The target is acyl-coenzyme A thioesterase 13 from Mesangiospermae.

Target sequence: MKGIQVDLLEPDRIVCSFKVTPPLPPLLNGGNFMHGGATATLVDLIGSAAILTVGTPSFGVSVEINVSYLDSAYPGEEVEVEAKALRVGKAVGVASVELRKKKTGKIIAQGHHTKYLALASKL

Starting nanobody (VHH) sequence: QVQLQESGGGLVQPGGSLRLSCAASGSTGSFDITGWYRQDPGKGRELVALIFIFASSAYAGSVKGRFTISRDNAKNTVYLEMSSLKPEDTAVYYCNADPTGHGGGSAYFWGQGTQVTVSS

Predicted structure:
Amino acid sequence: MKGIQVDLLEPDRIVCSFKVTPPLPPLLNGGNFMHGGATATLVDLIGSAAILTVGTPSFGVSVEINVSYLDSAYPGEEVEVEAKALRVGKAVGVASVELRKKKTGKIIAQGHHTKYLALASKL
Amino acid sequence: QVQLQESGGGLVQPGGSLRLSCAASGSTGSFDITGWYRQDPGKGRELVALIFIFASSAYAGSVKGRFTISRDNAKNTVYLEMSSLKPEDTAVYYCNADPTGHGGGSAYFWGQGTQVTVSS
């Protein structure tokens, strides 16, 4: 996941991009594509970052991360990650995250990240 | 029981430079995401910069090219190096961090803030 560039940072929205690189060791025989674990990590971190752009009282705790895996991305392809804060209240923050092939716009994955913020607000 | 300490603020002339520090103490070792924020009196808190454990840093448009966020893992410290400072950068600067990573029972905390004043 090295080489992720943040292309846009604005209130309630963050856009990143990176080029898919081969995994260092193959874990399975057919593993020459971007692993689902990397996709989930992006939904986690970039989704959280979108919530944080709104100036929340804390980073919160993740209570749900969901990912729908729709397509694969292969080495040499560029992937664009767009995260948007859908709702950020005092108790709950929700972001959507979408991964697309940058060249074609084809959706690779979609997900949501829900954070519980209320513990910090009670301090 | 993590505590954040911001430091490095002060009075500086336009065009000057400052380096802010956000030091964490307590039971945690590393941060997945650390952010610097700033706030004028009577206004909302504005995100200035984010640093991720394994991605490039991110900056608000108003500071891009002038501010640099960085991390010293050995000291558990995140820095904000500010250059070409403008009167509009005058604010109290806060840091915020997730010292145990995402979602895993992380402590919630803000730093106390450090004042930056840019005036001639």
């Amino acid at each position: 996941m090295k080489g992720i560039q943040v292309d846009l940072l604005e209130p309630d929205r963050i856009v990143c991009s990176f080029k898919v690189t081969p995994p260092l060791p193959p874990l399975l025989n057919g593993g020459n594509f971007m692993h689902g674990g990397a996709t989930a990590t992006l939904v986690d971190l970039i989704g959280s970052a979108a919530i944080l752009t709104v100036g929340t009282p804390s980073f919160g705790v993740s209570v749900e991360i969901n990912v729908s895996y729709l397509d694969s991305a292969y080495p040499g392809e560029e992937v664009e990650v767009e995260a948007k804060a859908l709702r950020v209240g005092k108790a709950v923050g929700v972001a959507s995250v979408e991964l697309r092939k940058k060249k074609t716009g084809k959706i690779i994955a979609q997900g949501h990240h829900t954070k519980y913020l209320a513990l910090a607000s009670k301090l | 029981q993590v505590q954040l300490q911001e430091s490095g603020g002060g009075l500086v002339q336009p065009g000057g430079s400052l380096r802010l520090s956000c030091a964490a103490s307590g039971s945690t070792g590393s941060f997945d995401i650390t952010g610097w924020y700033r706030q004028d009196p009577g206004k909302g808190r504005e995100l200035v910069a984010l640093i991720f454990i394994f991605a490039s840093s991110a900056y608000a448009g108003s500071v891009k090219g002038r501010f640099t966020i960085s991390r010293d893992n050995a000291k558990n410290t995140v820095y904000l190096e500010m250059s070409s400072l403008k009167p509009e950068d005058t604010a109290v600067y806060y840091c915020n961090a997730d010292p145990t990573g995402h979602g895993g029972g992380s402590a919630y905390f803000w730093g106390q803030g450090t004042q930056v004043t840019v005036s001639s």

Every structure and binding outcome here is predicted from a computed model of the interface, not measured.

## Round 1: I33N+Y108G

With I33N+Y108G, predicted affinity falls, and the starting nanobody remains the current lead. Its Ile33, in CDR1, rests against target Leu45, Leu52 and Phe59, while its Tyr108, in CDR3, only grazes the surface. The mutant cannot be placed reliably. A polar asparagine may suit that hydrophobic patch poorly, but the two mutations are not tested separately.

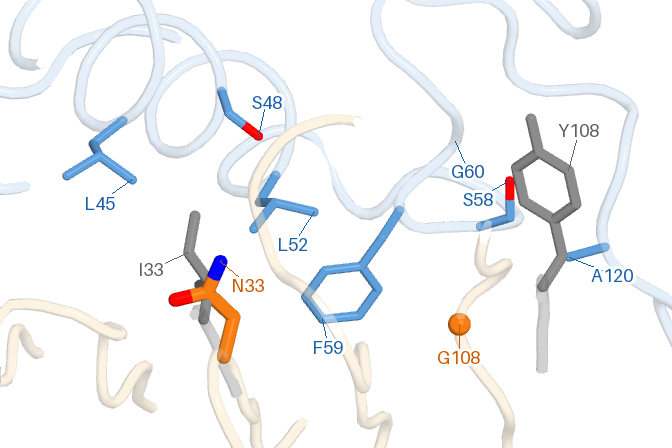
I33N+Y108G near target Leu45, Leu52 and Phe59, with old side chains gray, new ones orange and target residues blue. Each close-up shows one of several predicted models, with close polar atoms joined by dashes; only those that persist from model to model count as bonds in the text.

## Round 2: F54I+Y108N

F54I+Y108N ranks about level with the current lead and is not kept. In CDR2, Phe54 touches target Met1 and Leu45, whereas isoleucine touches Ile4 and Leu45, plausibly an even hydrophobic trade. Binder Ile33 loses target Leu45, and Asn108 finds no lasting partner.

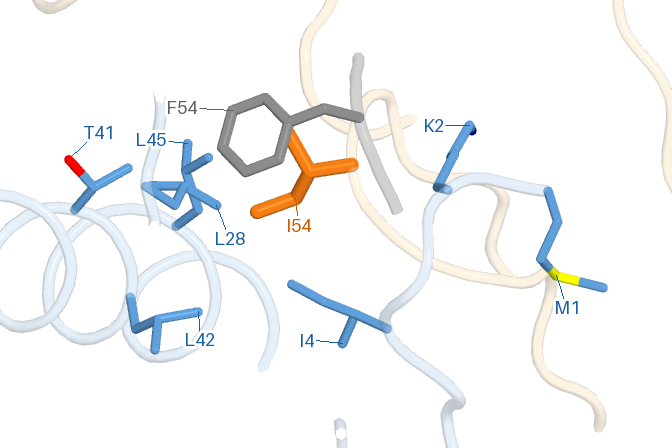
F54I beside target Met1, Ile4 and Leu45.

## Round 3: A107M

A107M leaves predicted affinity essentially unchanged and is set aside. Neither alanine nor methionine at this CDR3 position holds a steady contact with the target, so the longer side chain apparently has nothing to bury itself against.

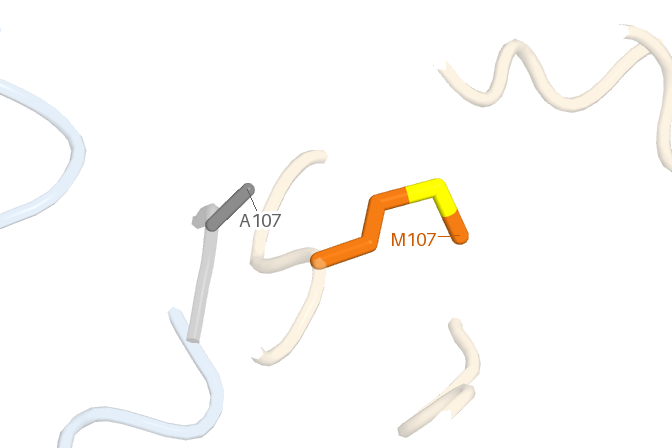
A107M, with no target residue near enough to draw.

## Round 4: F54Y+A55L

After F54Y+A55L, the ranking hardly moves, and the current lead stays. Binder Tyr54 retains target Leu45 but loses Met1. Next to it in CDR2, Leu55 reaches target Ile4, Val6, Leu45 and Ile46, where alanine had no stable contact. The contacts do not explain why this added packing brings no net gain.

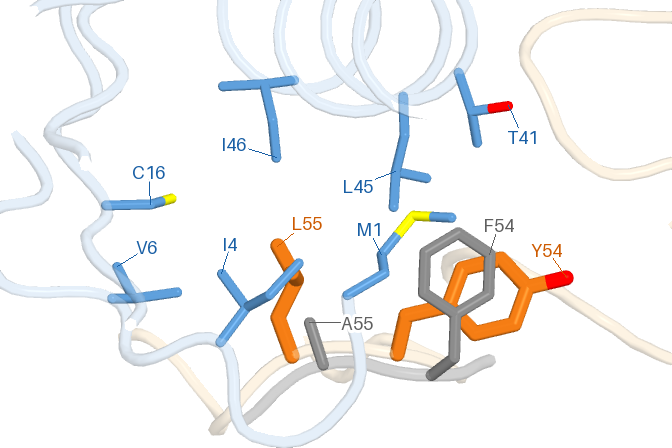
F54Y+A55L among target Met1, Ile4, Val6, Leu45 and Ile46.

## Round 5: F52Y+S57H

F52Y+S57H ranks far lower and is discarded. In the current lead's CDR2, Phe52 lies against the target's helical Ile46 and Ala49, and Ser57 skims target Val6. No dependable pose emerges for the mutant. A tyrosine hydroxyl may be hard to accommodate on that nonpolar surface, although the bulkier histidine could also be responsible.

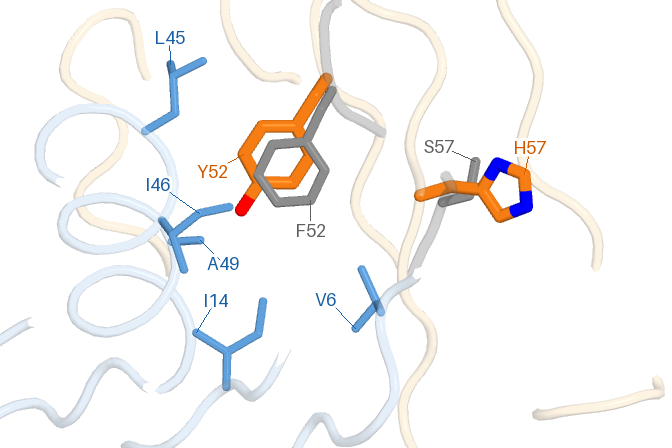
F52Y+S57H overlaid on the earlier design's pose, near target Val6, Ile46 and Ala49.

## Round 6: S56Q+Y108T

Predicted affinity holds steady with S56Q+Y108T, which is not adopted. CDR2 Ser56 hydrogen-bonds to the backbone of target Ile4 and Val6. Glutamine keeps the Ile4 bond and leans on that residue, and binder Phe52 picks up target Leu45. Thr108, like the tyrosine before it, only brushes target Ser58 and Phe59.

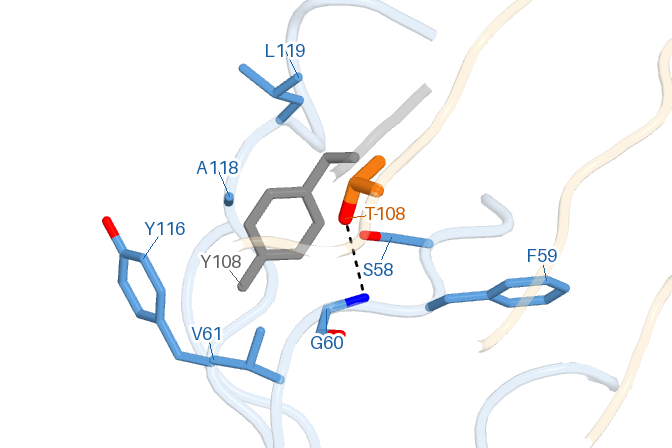
Y108T near target Ser58, Phe59 and Gly60.

## Round 7: S56T

With S56T, predicted affinity rises, and the mutant becomes the current lead. Threonine keeps the hydrogen bond to the target's Ile4 backbone, gives up the one to Val6, and nestles against Ile4 and Gln5. Binder Ile33 loses touch with target Leu45. The likely benefit is that threonine adds a methyl group for packing while holding its hydroxyl close to the strand, a compact arrangement that glutamine cannot offer.

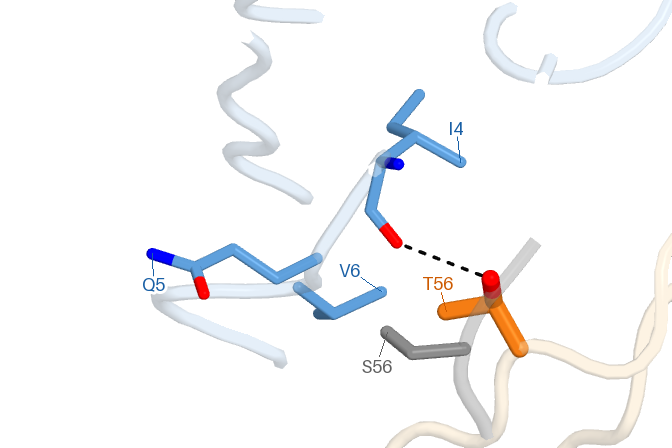
S56T alongside target Ile4, Gln5 and Val6.

## Round 8: S57T+A107M

S57T+A107M ranks about the same, so the current lead stands. Binder residue 57 grazes target Val6 as either serine or threonine. Binder Ala107 now sits against target Gly60, a contact that methionine loses, and the hydrogen bond from binder His102 to target Ser62 also disappears, with no evident net cost.

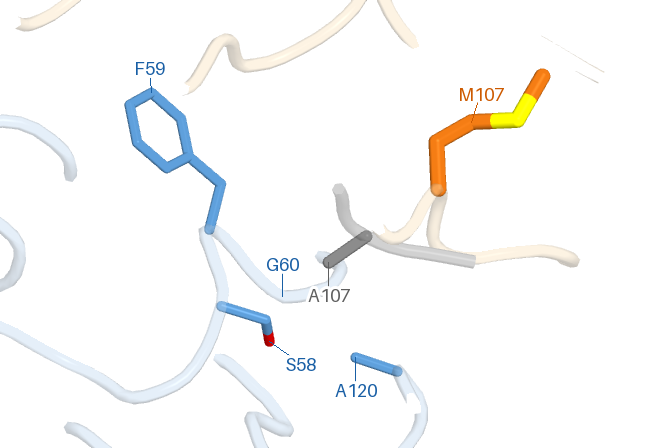
A107M near target Ser58, Phe59 and Gly60.

## Round 9: S106Y+A107L

S106Y+A107L makes little difference to predicted affinity and is left behind. In CDR3, Ser106 lightly touches target Val61 and Ala107 meets target Gly60. Neither larger replacement settles on the target, which suggests that the added bulk goes unused.

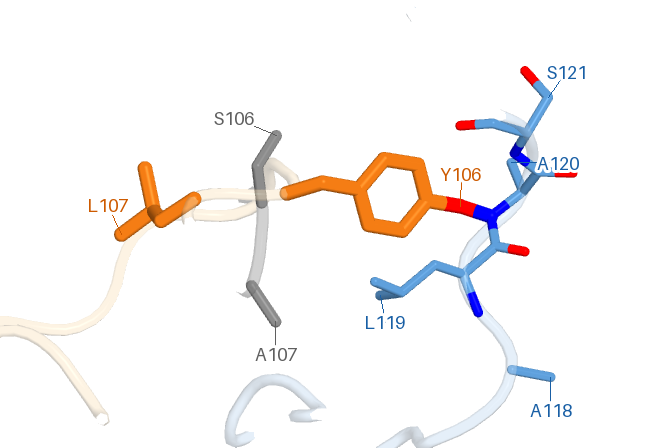
S106Y+A107L near target Ala118, Leu119 and Ala120, with the old binder overlaid on the new pose.

## Round 10: I33Q+Y59L

With I33Q+Y59L, predicted affinity falls sharply, and the pair is rejected. Binder Ile33 fits against target Ser48, Ala49 and Leu52, which glutamine merely skims. CDR2 residue 59 stays at the fringe of target Leu9. Binder Asp98 loses its hydrogen bond to target Ser48 and its salt bridge to Lys115, and binder His102 releases target Ser62. As in round 1, a polar residue at position 33 is a plausible but unisolated cause.

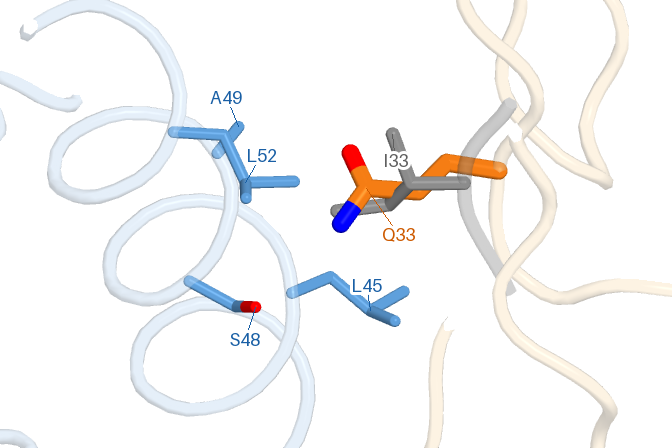
I33Q facing target Leu45, Ser48, Ala49 and Leu52.

## Round 11: S57T+D98T

S57T+D98T ranks higher, and both mutations join S56T in the current lead. Binder Thr57 still only grazes target Val6. In CDR3, Thr98 gives up aspartate's contacts with target Ser48, Phe59 and Lys115 and just reaches Leu52. Binder Asn96 and His102 also lose target Phe59 and Ser62, respectively.

In exchange, framework Tyr37 and Arg45 close onto target Thr56, and binder Ser106 forms a backbone-to-backbone hydrogen bond with target Gly60. A better fit along this target loop may outweigh the lost salt bridge. Round 8 hints that S57T matters less, but neither mutation is tested alone.

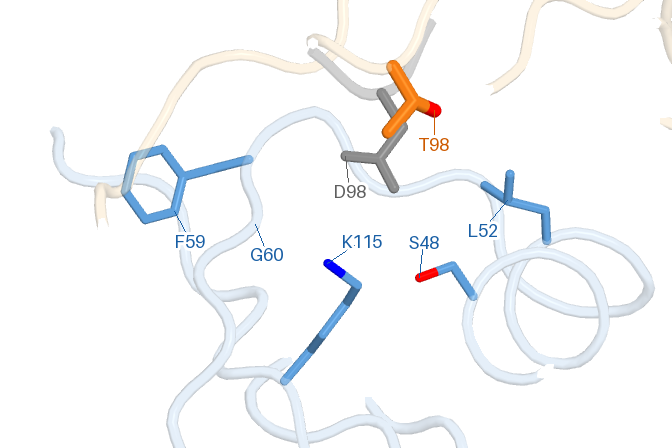
D98T amid target Ser48, Leu52, Phe59 and Lys115.

## Round 12: D32S+F54Y

D32S+F54Y ranks lower and is dropped. CDR1 Asp32 presses on target Leu45, which serine hardly reaches. Binder Tyr54 keeps target Met1 and Leu45 but loses phenylalanine's contact with Ile4. Binder Ile33 and Phe52 both gain target Leu45, apparently without making up the difference. Either mutation could account for the decline.

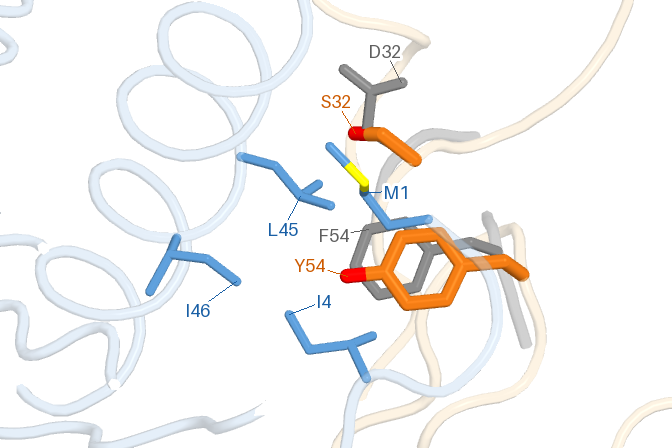
D32S+F54Y beside target Met1, Ile4 and Leu45.

## Round 13: F54L+Y108H

For F54L+Y108H, predicted affinity is about unchanged, and the current lead is retained. Binder Leu54 keeps only target Met1. Binder Tyr108 is by now closely engaged: it lies along target Leu52 and Pro57 through Gly60, pairs backbones with Ser58, and hydrogen-bonds to Lys115. Histidine preserves much of this, including the Lys115 bond, and pairs with the Gly60 backbone as binder Ser106 lets go. Another polar aromatic ring seems able to fill the role.

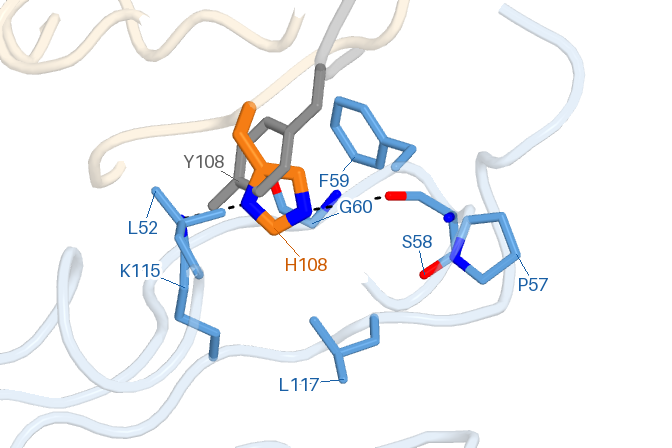
Y108H against target Leu52, Ser58, Phe59, Gly60 and Lys115.

## Round 14: G103L+Y108D

Predicted affinity falls steeply with G103L+Y108D, and neither mutation is kept. In CDR3, Leu103 meets target Ser62, whereas glycine only brushed Val61. Binder Asp108 contacts target Ser58 and Phe59 and bonds to the Phe59 backbone, but loses Lys115 despite their opposite charges. Framework Tyr37 and Arg45 leave target Thr56, and Tyr37 loses its bond to the target's Leu52 backbone. Removing the ring may loosen this region, though replacing a flexible glycine could also hurt.

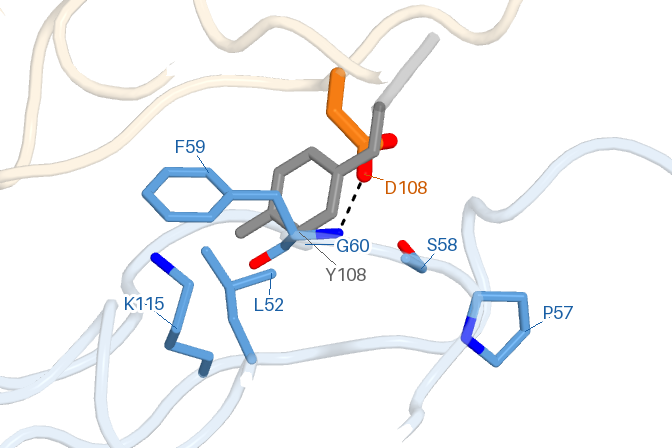
Y108D near target Ser58, Phe59 and Lys115.

## Round 15: Y108L

Y108L ranks lower and is not taken forward. Of tyrosine's target partners, leucine retains only Phe59. Binder Tyr37 loses target Thr56, and binder Ser106 and Trp110 lose their hydrogen bonds to the target backbone. This single mutation suggests that hydrophobicity alone is insufficient once position 108 is engaged.

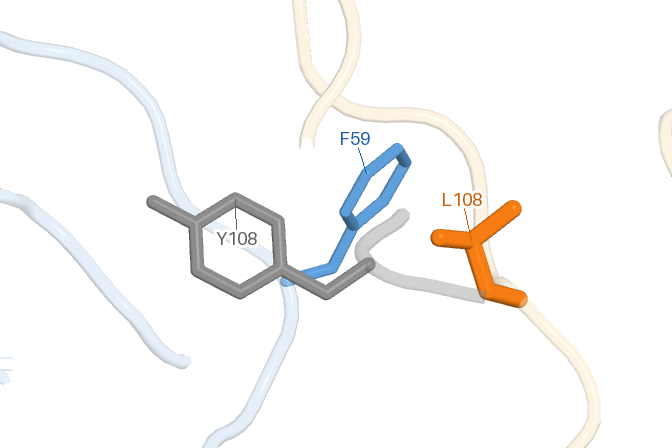
Y108L beside target Phe59, with the old binder overlaid on the new pose.

## Round 16: A58G+A107M

With A58G+A107M, predicted affinity rises, and both mutations enter the current lead. In CDR2, glycine loosens alanine's contacts with target Val6 and Leu9, while binder Leu50 gains Leu9. Binder Met107 settles on target Phe59, which alanine only skimmed, and binder Thr98 now rests on target Leu52. Methionine found no partner in rounds 3 and 8, so its value may depend on the surrounding fit, but its share here cannot be separated from glycine's.

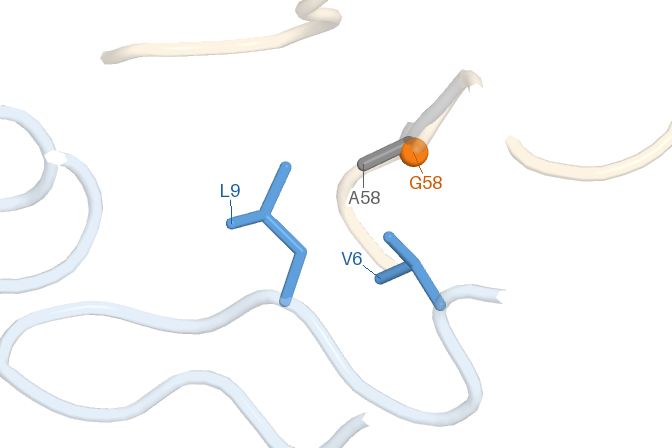
A58G next to target Val6 and Leu9.

## What the predictions favor

The best design carries S56T+S57T+A58G+D98T+A107M and ranks far higher than the starting nanobody, with a confidently predicted interface.

Final sequence: QVQLQESGGGLVQPGGSLRLSCAASGSTGSFDITGWYRQDPGKGRELVALIFIFATTGYAGSVKGRFTISRDNAKNTVYLEMSSLKPEDTAVYYCNATPTGHGGGSMYFWGQGTQVTVSS

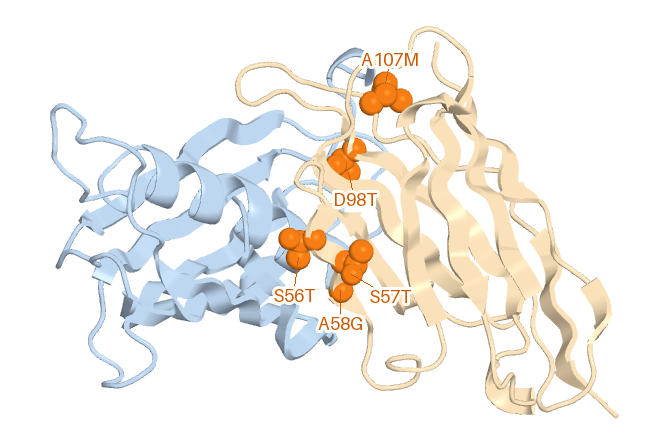
The whole final complex, with the target pale blue, the binder pale orange and side chains that differ from the start as orange spheres.

On the target's helical surface from Leu45 to Thr53, the predictions favor hydrophobic binder side chains: Ile33, Leu47, Phe52 and the more tolerant Phe54. Along the target strand at Ile4 and Gln5, they favor threonine at binder position 56, which combines a backbone hydrogen bond with close packing.

The target loop from Thr56 to Gly60 is held by framework Tyr37, Arg45 and Trp110, the backbone of CDR3 Ser106, and Met107 and Tyr108. In this arrangement, binder position 108 does best with an aromatic ring that can hydrogen-bond to target Lys115, and a small neutral threonine serves at position 98 without a salt bridge.

The predictions argue against leucine at an engaged position 108. On the weaker evidence of paired mutations, they also disfavor aspartate there, polar amides at binder position 33 and tyrosine at 52. Added bulk that finds no partner on the target brings no predicted benefit.